User: The target is a bacterial DUF4242 domain-containing protein: MPKYIIEREIPGAGSLSQQDLQAISQKSCSILNSMGPRIQWLESYVTDDKVYCVYIAPDEATIRAHAEQGDFPANCVSQVRSVIDPTTAE
The starting antibody Fv is: VH: QVQLQQSGPRLVRPSQTLSLTCAISGDSVSKKFIFWSWIRQSPSRGLEWLGRTIWESSWSNKYAVSVESRITVNPDTSRNQFTLQLNSVTPEDTALYYCARSQRYGFMDGYFDYWGQGTLVTVSS VL: QSALTQPASVSGSPGQSITISCTGTSSDIEYLSDFHWYQQHPDKAPKVLLYENSKRPSGVSSRFSGSKSGNTASLTISGLQAEDQADYHCQSYDGTRPVVFGGGTKLTVL

This is the structural model for those sequences.
């Protein structure tokens, strides 16, 4: 099943409290539970004004359906074609 | 300075559609990360958020569950305004209606920094 | 009905301090939300008084202060003045509603 990276423009994201991050994570998990096992949230990287989310889903439409239900921005959705790390150099 | 100027009818008959307009000056309805909301107030229910629109990379709307089946909020970039349509009204929709602006705060709507002057709408035969 | 409970009314004499509470009654998600406060004089739109629990916009007196403990937010008005007589509303978020208002509190200055 494909992996996606979603870019979300969230002004002030890097200043969100741990409590704010917990609340939005709970909201995301609630929506994912209602959508079933075909969509999986792996992790998200929170930067100063942007959040990069990593998901497994069958298609982009499923990613955008989750975003619409959660009222989350989905400014760019990119399918992961390959993953590399230092072991790739070997 | 941002100003919100409301217009629309004060009396609407039951089963008809309530339509209100909020004209914006000093800002743009398509300004990124800004929520444009409708809120109403009645003695029995206090302040009640109805719904909002926002431009980020496309228009995105959210509505209160209590009115979700009857409400539409539409931006109009050419006139720099946004509208409320509430279908199939009943006397329980009698309220003082406000438009209001908020800025996205993280993943949340934030607080309302600018409000329209209010429009008292009576739904009565 | 409201997920945020405020006292219907409070009163105080000039110079006193008063506190208005706003309590969430729902799940753990509500306990993590920021609270905002609005002052509303008769025949006027609400005006933001405090945001993100305790922050004051430019032009709001330091007599107004706020705090949050668990699911309860508090607005404190010190040095009460006649012009503080108004309605006060809290706002927060719950897990399904991006905007929730409390029922409002009418402050009377005696």
């Amino acid at each position: 099943m494909p992996k996606y990276i979603i870019e979300r423009e969230i002004p002030g994201a890097g200043s969100l409290s741990q409590q704010d991050l917990q609340a939005i994570s709970q909201k995301s998990c609630s929506i994912l539970n209602s959508m079933g096992p075909r969509i999986q949230w792996l992790e998200s990287y929170v930067t100063d004004d942007k959040v990069y989310c990593v998901y497994i889903a069958p298609d982009e439409a499923t990613i955008r359906a989750h975003a619409e239900q959660g009222d989350f921005p989905a400014n760019c959705v990119s399918q992961v074609r390959s993953v590399i790390d230092p072991t790739t150099a070997e | 300075q941002v100003q919100l100027q409301q217009s629309g009818p004060r009396l609407v008959r039951p089963s008809q559609t309530l339509s209100l307009t909020c004209a914006i000056s000093g800002d743009s309805v398509s300004k990124k990360f800004i929520f444009w909301s409708w809120i109403r107030q009645s003695p029995s229910r206090g302040l009640e958020w109805l719904g909002r629109t926002i431009w980020e990379s496309s228009w995105s709307n959210k509505y209160a569950v209590s009115v979700e089946s009857r409400i539409t909020v539409n931006p109009d970039t050419s006139r720099n305004q946004f509208t409320l349509q509430l279908n199939s009204v009943t006397p329980e929709d009698t309220a003082l209606y406000y438009c209001a602006r908020s800025q996205r705060y993280g993943f949340m709507d934030g607080y309302f920094d600018y409000w329209g002057q209010g429009t008292l709408v009576t739904v009565s035969s | 009905q409201s997920a945020l409970t405020q006292p219907a009314s409070v009163s105080g004499s000039p110079g006193q301090s008063i506190t208005i509470s706003c309590t969430g009654t729902s799940s753990d998600i509500e306990y993590l939300s920021d609270f905002h406060w609005y002052q509303q004089h008769p025949d006027k739109a609400p005006k933001v008084l405090l945001y993100e629990n305790s922050k004051r916009p430019s032009g709001v007196s330091s007599r107004f202060s706020g705090s949050k403990s668990g699911n309860t937010a508090s607005l404190t008005i010190s040095g009460l003045q006649a012009e503080d007589q108004a309605d006060y509303h809290c706002q927060s978020y719950d897990g399904t509603r991006p905007v929730v208002f409390g029922g409002g509190t009418k402050l009377t200055v005696l």
Where do they meet?

Advisor: All structures and effects here come from computation, and none from experiment. Numbering is sequential along each chain, and antibody residues are marked heavy or light.

The site combines target loops with neighbouring helix and strand residues. Heavy Phe107 in CDR-H3 rests against a hydrophobic patch of target Ile10, Leu16, Ile24, Val51 and Phe72. Around it, the heavy chain meets target Pro11 and Pro73 and forms salt bridges with target Glu9 and Asp71. Like charges also lie close together: heavy Asp109 is near target Asp71, and light Asp34 is near target Asp20.

User: What does heavy p.Lys32Tyr do in CDR-H1?

Advisor: It is inferior by the score to the incumbent, meaning the best design so far, here the start. The lysine forms a salt bridge with target Glu9, which a neutral tyrosine cannot reproduce. The variant has no reliable predicted pose, so blaming the lost charge is an inference.

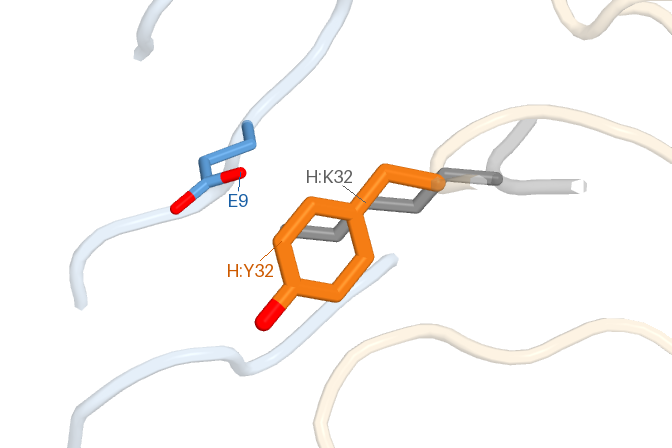
Heavy p.Lys32Tyr is shown by target Glu9, with the old side chain gray, the new one orange and the target blue. The close-ups each come from a single predicted structure, whose polar contacts are dashed; only those that persist from model to model count as bonds in the text.

User: And heavy p.Glu56Ser in CDR-H2?

Advisor: A weaker binder is expected. The glutamate only grazes target Pro73 and Asn75, and the serine variant cannot be placed with confidence. Such slight contacts do not explain the loss.

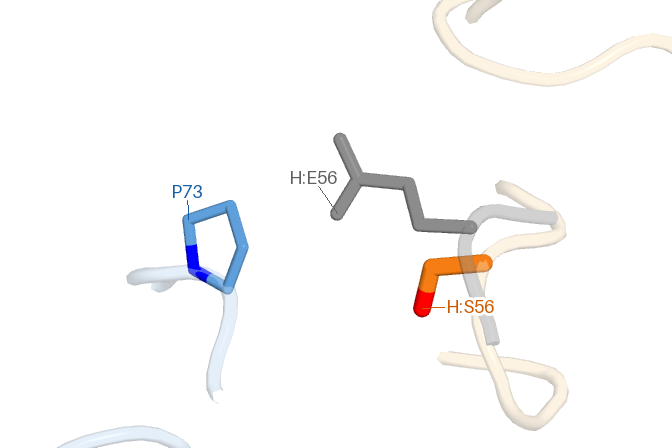
Heavy p.Glu56Ser is overlaid on the earlier design's pose beside target Pro73.

User: How does heavy p.Gly106Ile in CDR-H3 fare?

Advisor: By the score, it is inferior. The glycine lightly touches target Ile10, Pro11 and Leu16, while the pose with isoleucine is uncertain. A side chain that branches so near the backbone may fit this loop poorly.

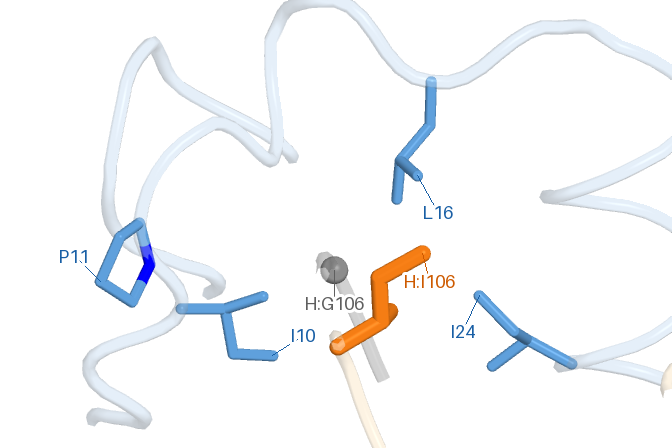
Heavy p.Gly106Ile appears with target Ile10, Pro11, Leu16 and Ile24.

User: What about heavy p.Phe33Met in CDR-H1?

Advisor: This variant is expected to be a weaker binder. The phenylalanine lies against target Glu9 and Pro11, and no dependable pose emerges with methionine. Aromatic rings often stack well on proline, and a flexible chain may be a poor replacement for that flat face.

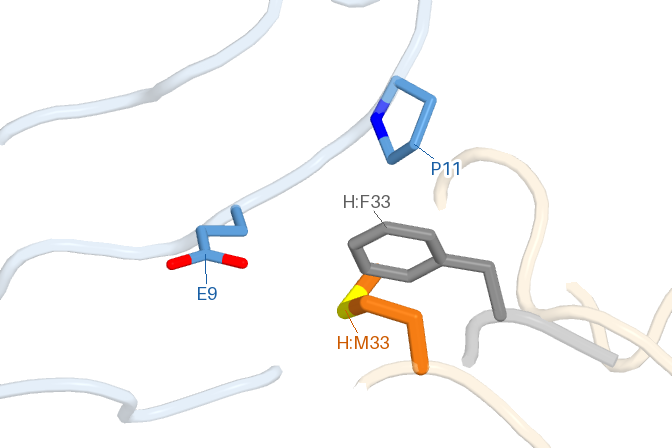
Heavy p.Phe33Met is drawn beside target Glu9 and Pro11.

User: And heavy p.Arg52Asn in CDR-H2?

Advisor: It is inferior by the score, so the start remains the incumbent. The arginine pairs with target Asp71. Asparagine is shorter and uncharged, which plausibly explains the result, although the variant's placement is unresolved.

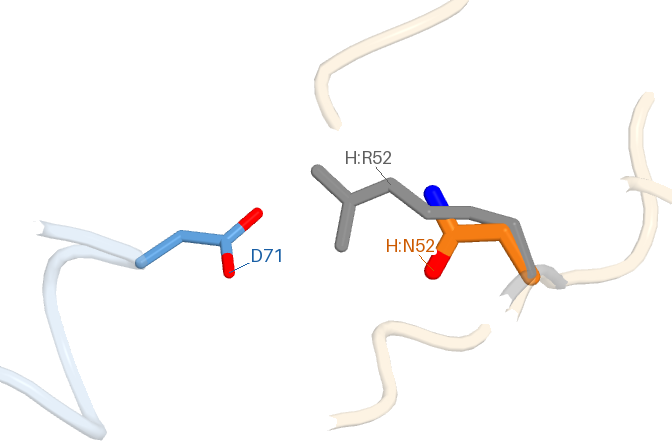
Heavy p.Arg52Asn is superimposed on the earlier design's pose near target Asp71.

User: What happens with heavy p.Ser60Arg in the same loop?

Advisor: It is superior by the score and becomes the incumbent. Where serine only brushes target Asp71, arginine makes hydrogen bonds to the backbone of target Ala67 and Phe72. Its length probably brings its hydrogen-bond donors to carbonyls that serine cannot reach.

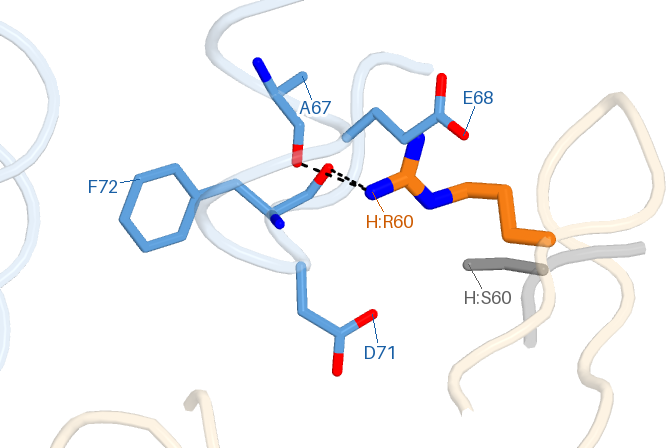
Heavy p.Ser60Arg is shown among target Ala67, Glu68, Asp71 and Phe72.

User: How about light p.Thr96Trp in CDR-L3?

Advisor: A much stronger binder is expected, and the substitution joins heavy Arg60 in the incumbent. Threonine has no persistent contact, whereas tryptophan settles against target Lys27 and Ile31. Its broad ring likely covers nonpolar surface on this helix, including the lysine's hydrocarbon stem.

Hydrogen bonds also appear from heavy Ser57 to the backbone of target Asn75, and between the light Gly95 backbone and target Lys27. The benefit may therefore extend beyond the ring itself.

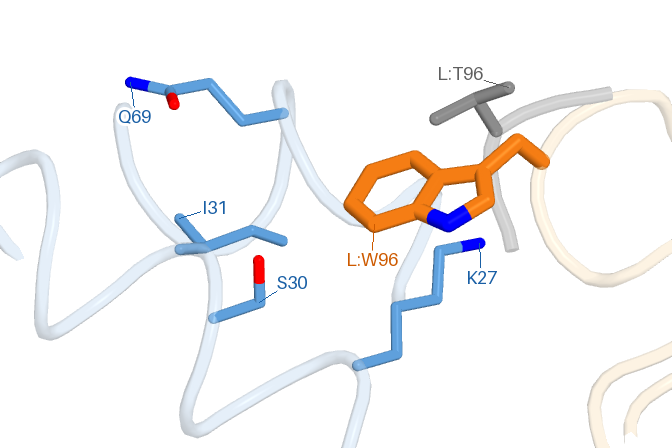
Light p.Thr96Trp appears with target Lys27, Ser30, Ile31 and Gln69.

User: What does light p.Trp96Tyr do there?

Advisor: It is far inferior by the score, and tryptophan stays. The packing against target Lys27 and Ile31 disappears, with no lasting contact in its place. Being aromatic is apparently not enough, and the larger double ring seems to supply coverage that both tyrosine and threonine lack.

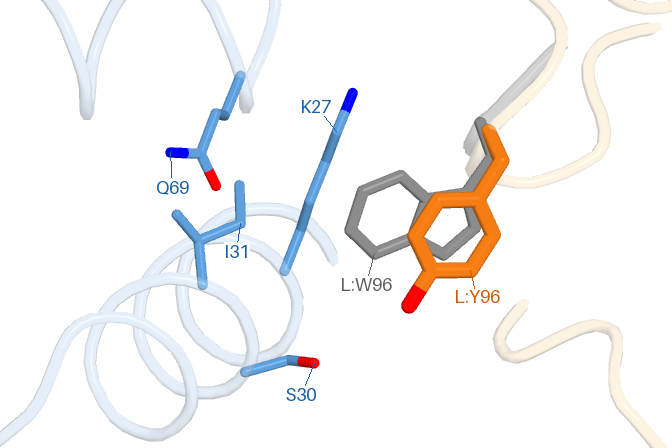
Light p.Trp96Tyr is drawn with target Lys27, Ser30, Ile31 and Gln69.

User: And next door, light p.Gly95Asp?

Advisor: The prediction is a weaker binder. Both residues make the same backbone hydrogen bond to target Lys27, so the contacts leave the result unexplained. The loop may benefit from glycine's conformational freedom.

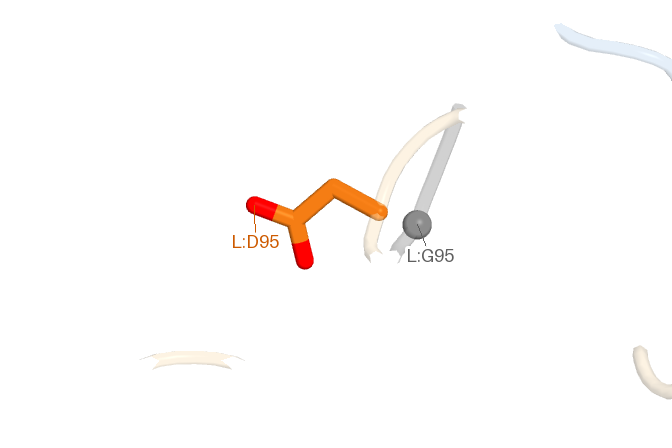
Light p.Gly95Asp is shown with no target residue near enough to draw.

User: How does heavy p.Arg104Lys in CDR-H3 compare?

Advisor: The score rates it inferior. Arginine lies against target Pro11 and Pro73, while lysine keeps only the former. Heavy Glu56 also loses target Pro73, heavy Ser57 loses its bond to target Asn75, and heavy Arg60 shifts a hydrogen bond from the backbone of target Phe72 to that of Asp71. Since the charge is unchanged, arginine's flat, extended tip is probably what matters.

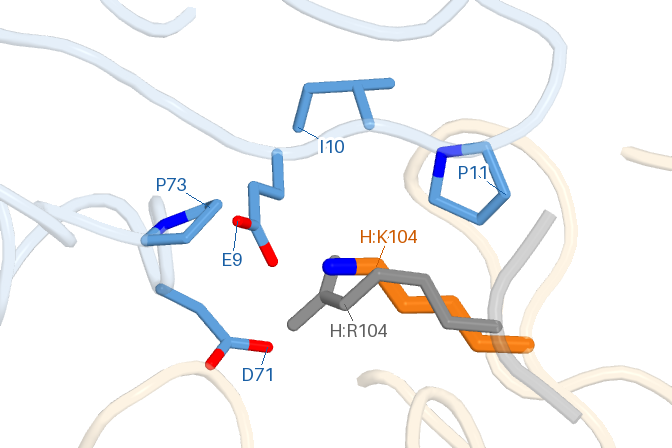
Heavy p.Arg104Lys is shown among target Glu9, Ile10, Pro11, Asp71 and Pro73.

User: What about heavy p.Gly106Lys?

Advisor: It is expected to be a stronger binder and is carried into the incumbent. Glycine by now makes a backbone-to-backbone hydrogen bond with target Pro11. Lysine preserves it and adds packing against target Gly12, Ser15 and Leu16. An unbranched chain may follow this target loop better than isoleucine does, though that substitution is assessed in the starting design, so the comparison is imperfect.

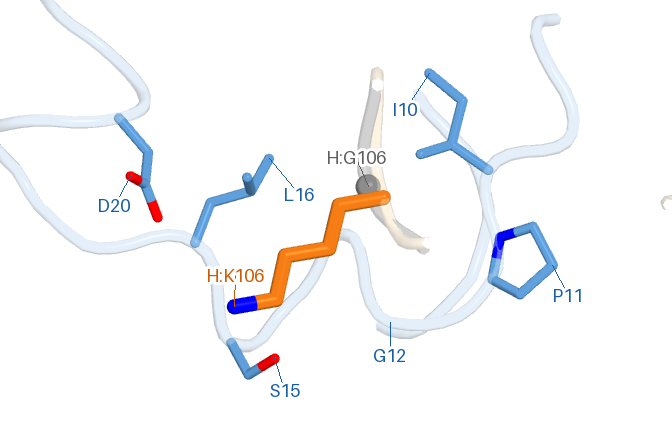
Heavy p.Gly106Lys appears with target Ile10, Pro11, Gly12, Ser15, Leu16 and Asp20.

User: What does heavy p.Arg52Asn do in this incumbent?

Advisor: Here it is far inferior by the score. The arginine's salt bridge to target Asp71 goes, and asparagine holds no stable contact. Heavy Arg60 pairs with that aspartate instead but gives up its bonds to target Ala67 and Phe72, while heavy Lys106 loses target Ser15. One arginine apparently cannot do both jobs.

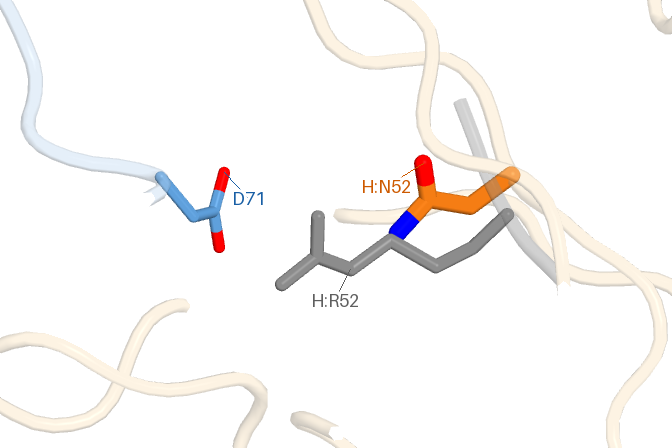
Heavy p.Arg52Asn is drawn beside target Asp71.

User: And heavy p.Glu56Lys?

Advisor: A much weaker binder is predicted. The glutamate now rests on target Pro73, and the charge reversal leaves no trustworthy pose. Together with the serine result, this suggests that glutamate's shape or charge helps seat CDR-H2, although it has no salt bridge to the target.

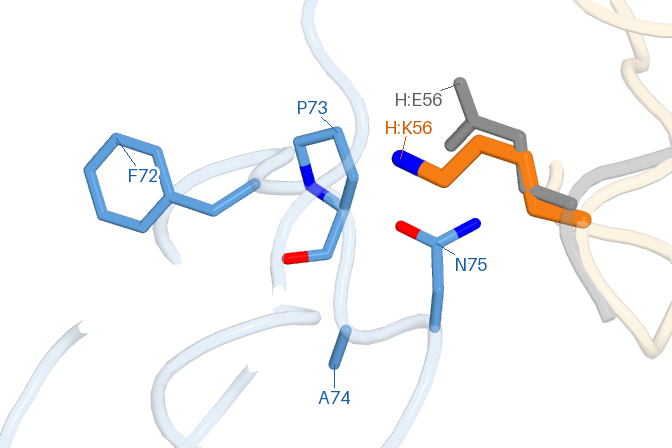
Heavy p.Glu56Lys is laid over the earlier design's pose with target Phe72, Pro73, Ala74 and Asn75.

User: How does heavy p.Arg60Phe fare?

Advisor: By the score, it is far inferior. In the incumbent, arginine bonds to the backbone of target Ala67 and Phe72 and forms a salt bridge with target Glu68. Phenylalanine makes no sustained contact, and light Tyr31 also loses its packing against target Asp20. With serine short and phenylalanine nonpolar, the position seems to need both reach and hydrogen-bond donors.

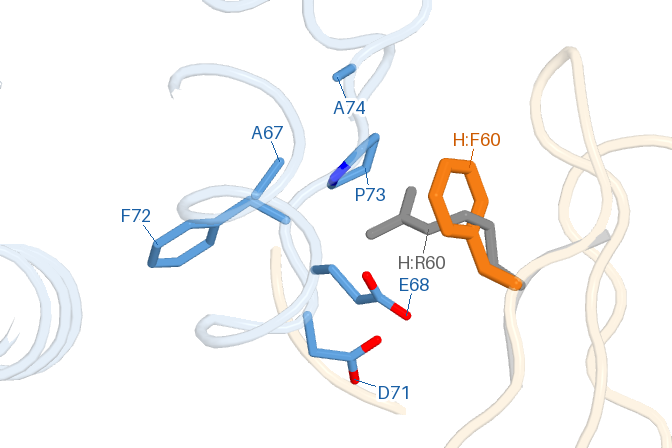
Heavy p.Arg60Phe is shown with target Ala67, Glu68, Asp71, Phe72, Pro73 and Ala74.

User: What about heavy p.Phe33Ala?

Advisor: It is expected to be a weaker binder. Removing the ring removes its packing against target Glu9 and Pro11. Heavy Arg60 also trades target Ala67 and Glu68 for a salt bridge with target Asp71, and heavy Lys106 loses target Ser15. As with methionine, the result points to a preference for the ring.

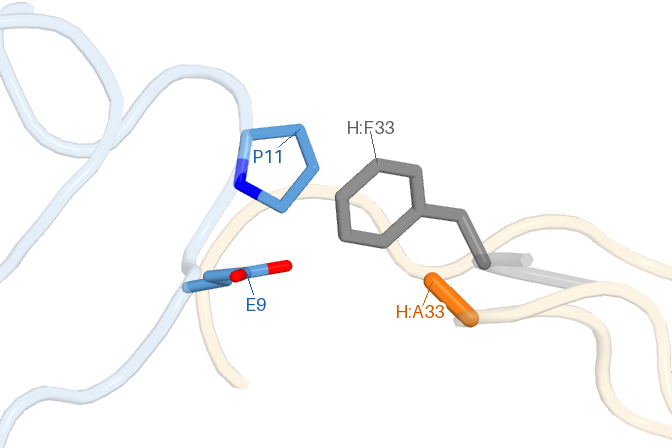
Heavy p.Phe33Ala appears beside target Glu9 and Pro11.

User: Which design is best overall?

Advisor: The incumbent carrying heavy p.Ser60Arg + heavy p.Gly106Lys + light p.Thr96Trp is far superior to the start by the score, and its interface is predicted with confidence.

Its sequence is: VH: QVQLQQSGPRLVRPSQTLSLTCAISGDSVSKKFIFWSWIRQSPSRGLEWLGRTIWESSWRNKYAVSVESRITVNPDTSRNQFTLQLNSVTPEDTALYYCARSQRYKFMDGYFDYWGQGTLVTVSS VL: QSALTQPASVSGSPGQSITISCTGTSSDIEYLSDFHWYQQHPDKAPKVLLYENSKRPSGVSSRFSGSKSGNTASLTISGLQAEDQADYHCQSYDGWRPVVFGGGTKLTVL

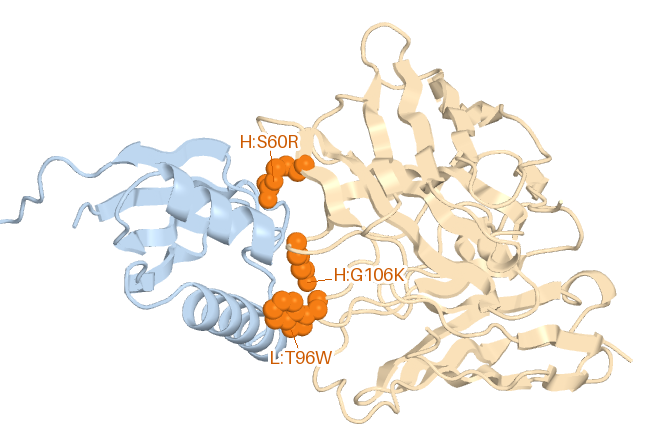
The whole final complex shows the target in pale blue, the antibody in pale orange and the side chains that differ from the start as orange spheres.

User: What does this target want from a binder?

Advisor: The predictions favor long, positive side chains facing its acids: heavy Lys32 at target Glu9, heavy Arg52 at target Asp71, and heavy Arg60 at target Glu68 and the nearby backbone. Flat groups suit its prolines, as heavy Phe33 and heavy Arg104 suggest. A long, unbranched residue at heavy 106 suits the loop from target Gly12 to Leu16, and tryptophan at light 96 gives the largest gain, against the helix bearing target Lys27 and Ile31.

Heavy Phe107 covers the hydrophobic patch, and light Tyr31 meets target Gln19, Asp20 and Ala23, but no variant tests either.

The predictions also favor keeping heavy Glu56 and light Gly95. They disfavor neutral replacements for the salt-bridging residues, loss of the ring at heavy 33, lysine at heavy 104, isoleucine at heavy 106 and a smaller side chain at light 96.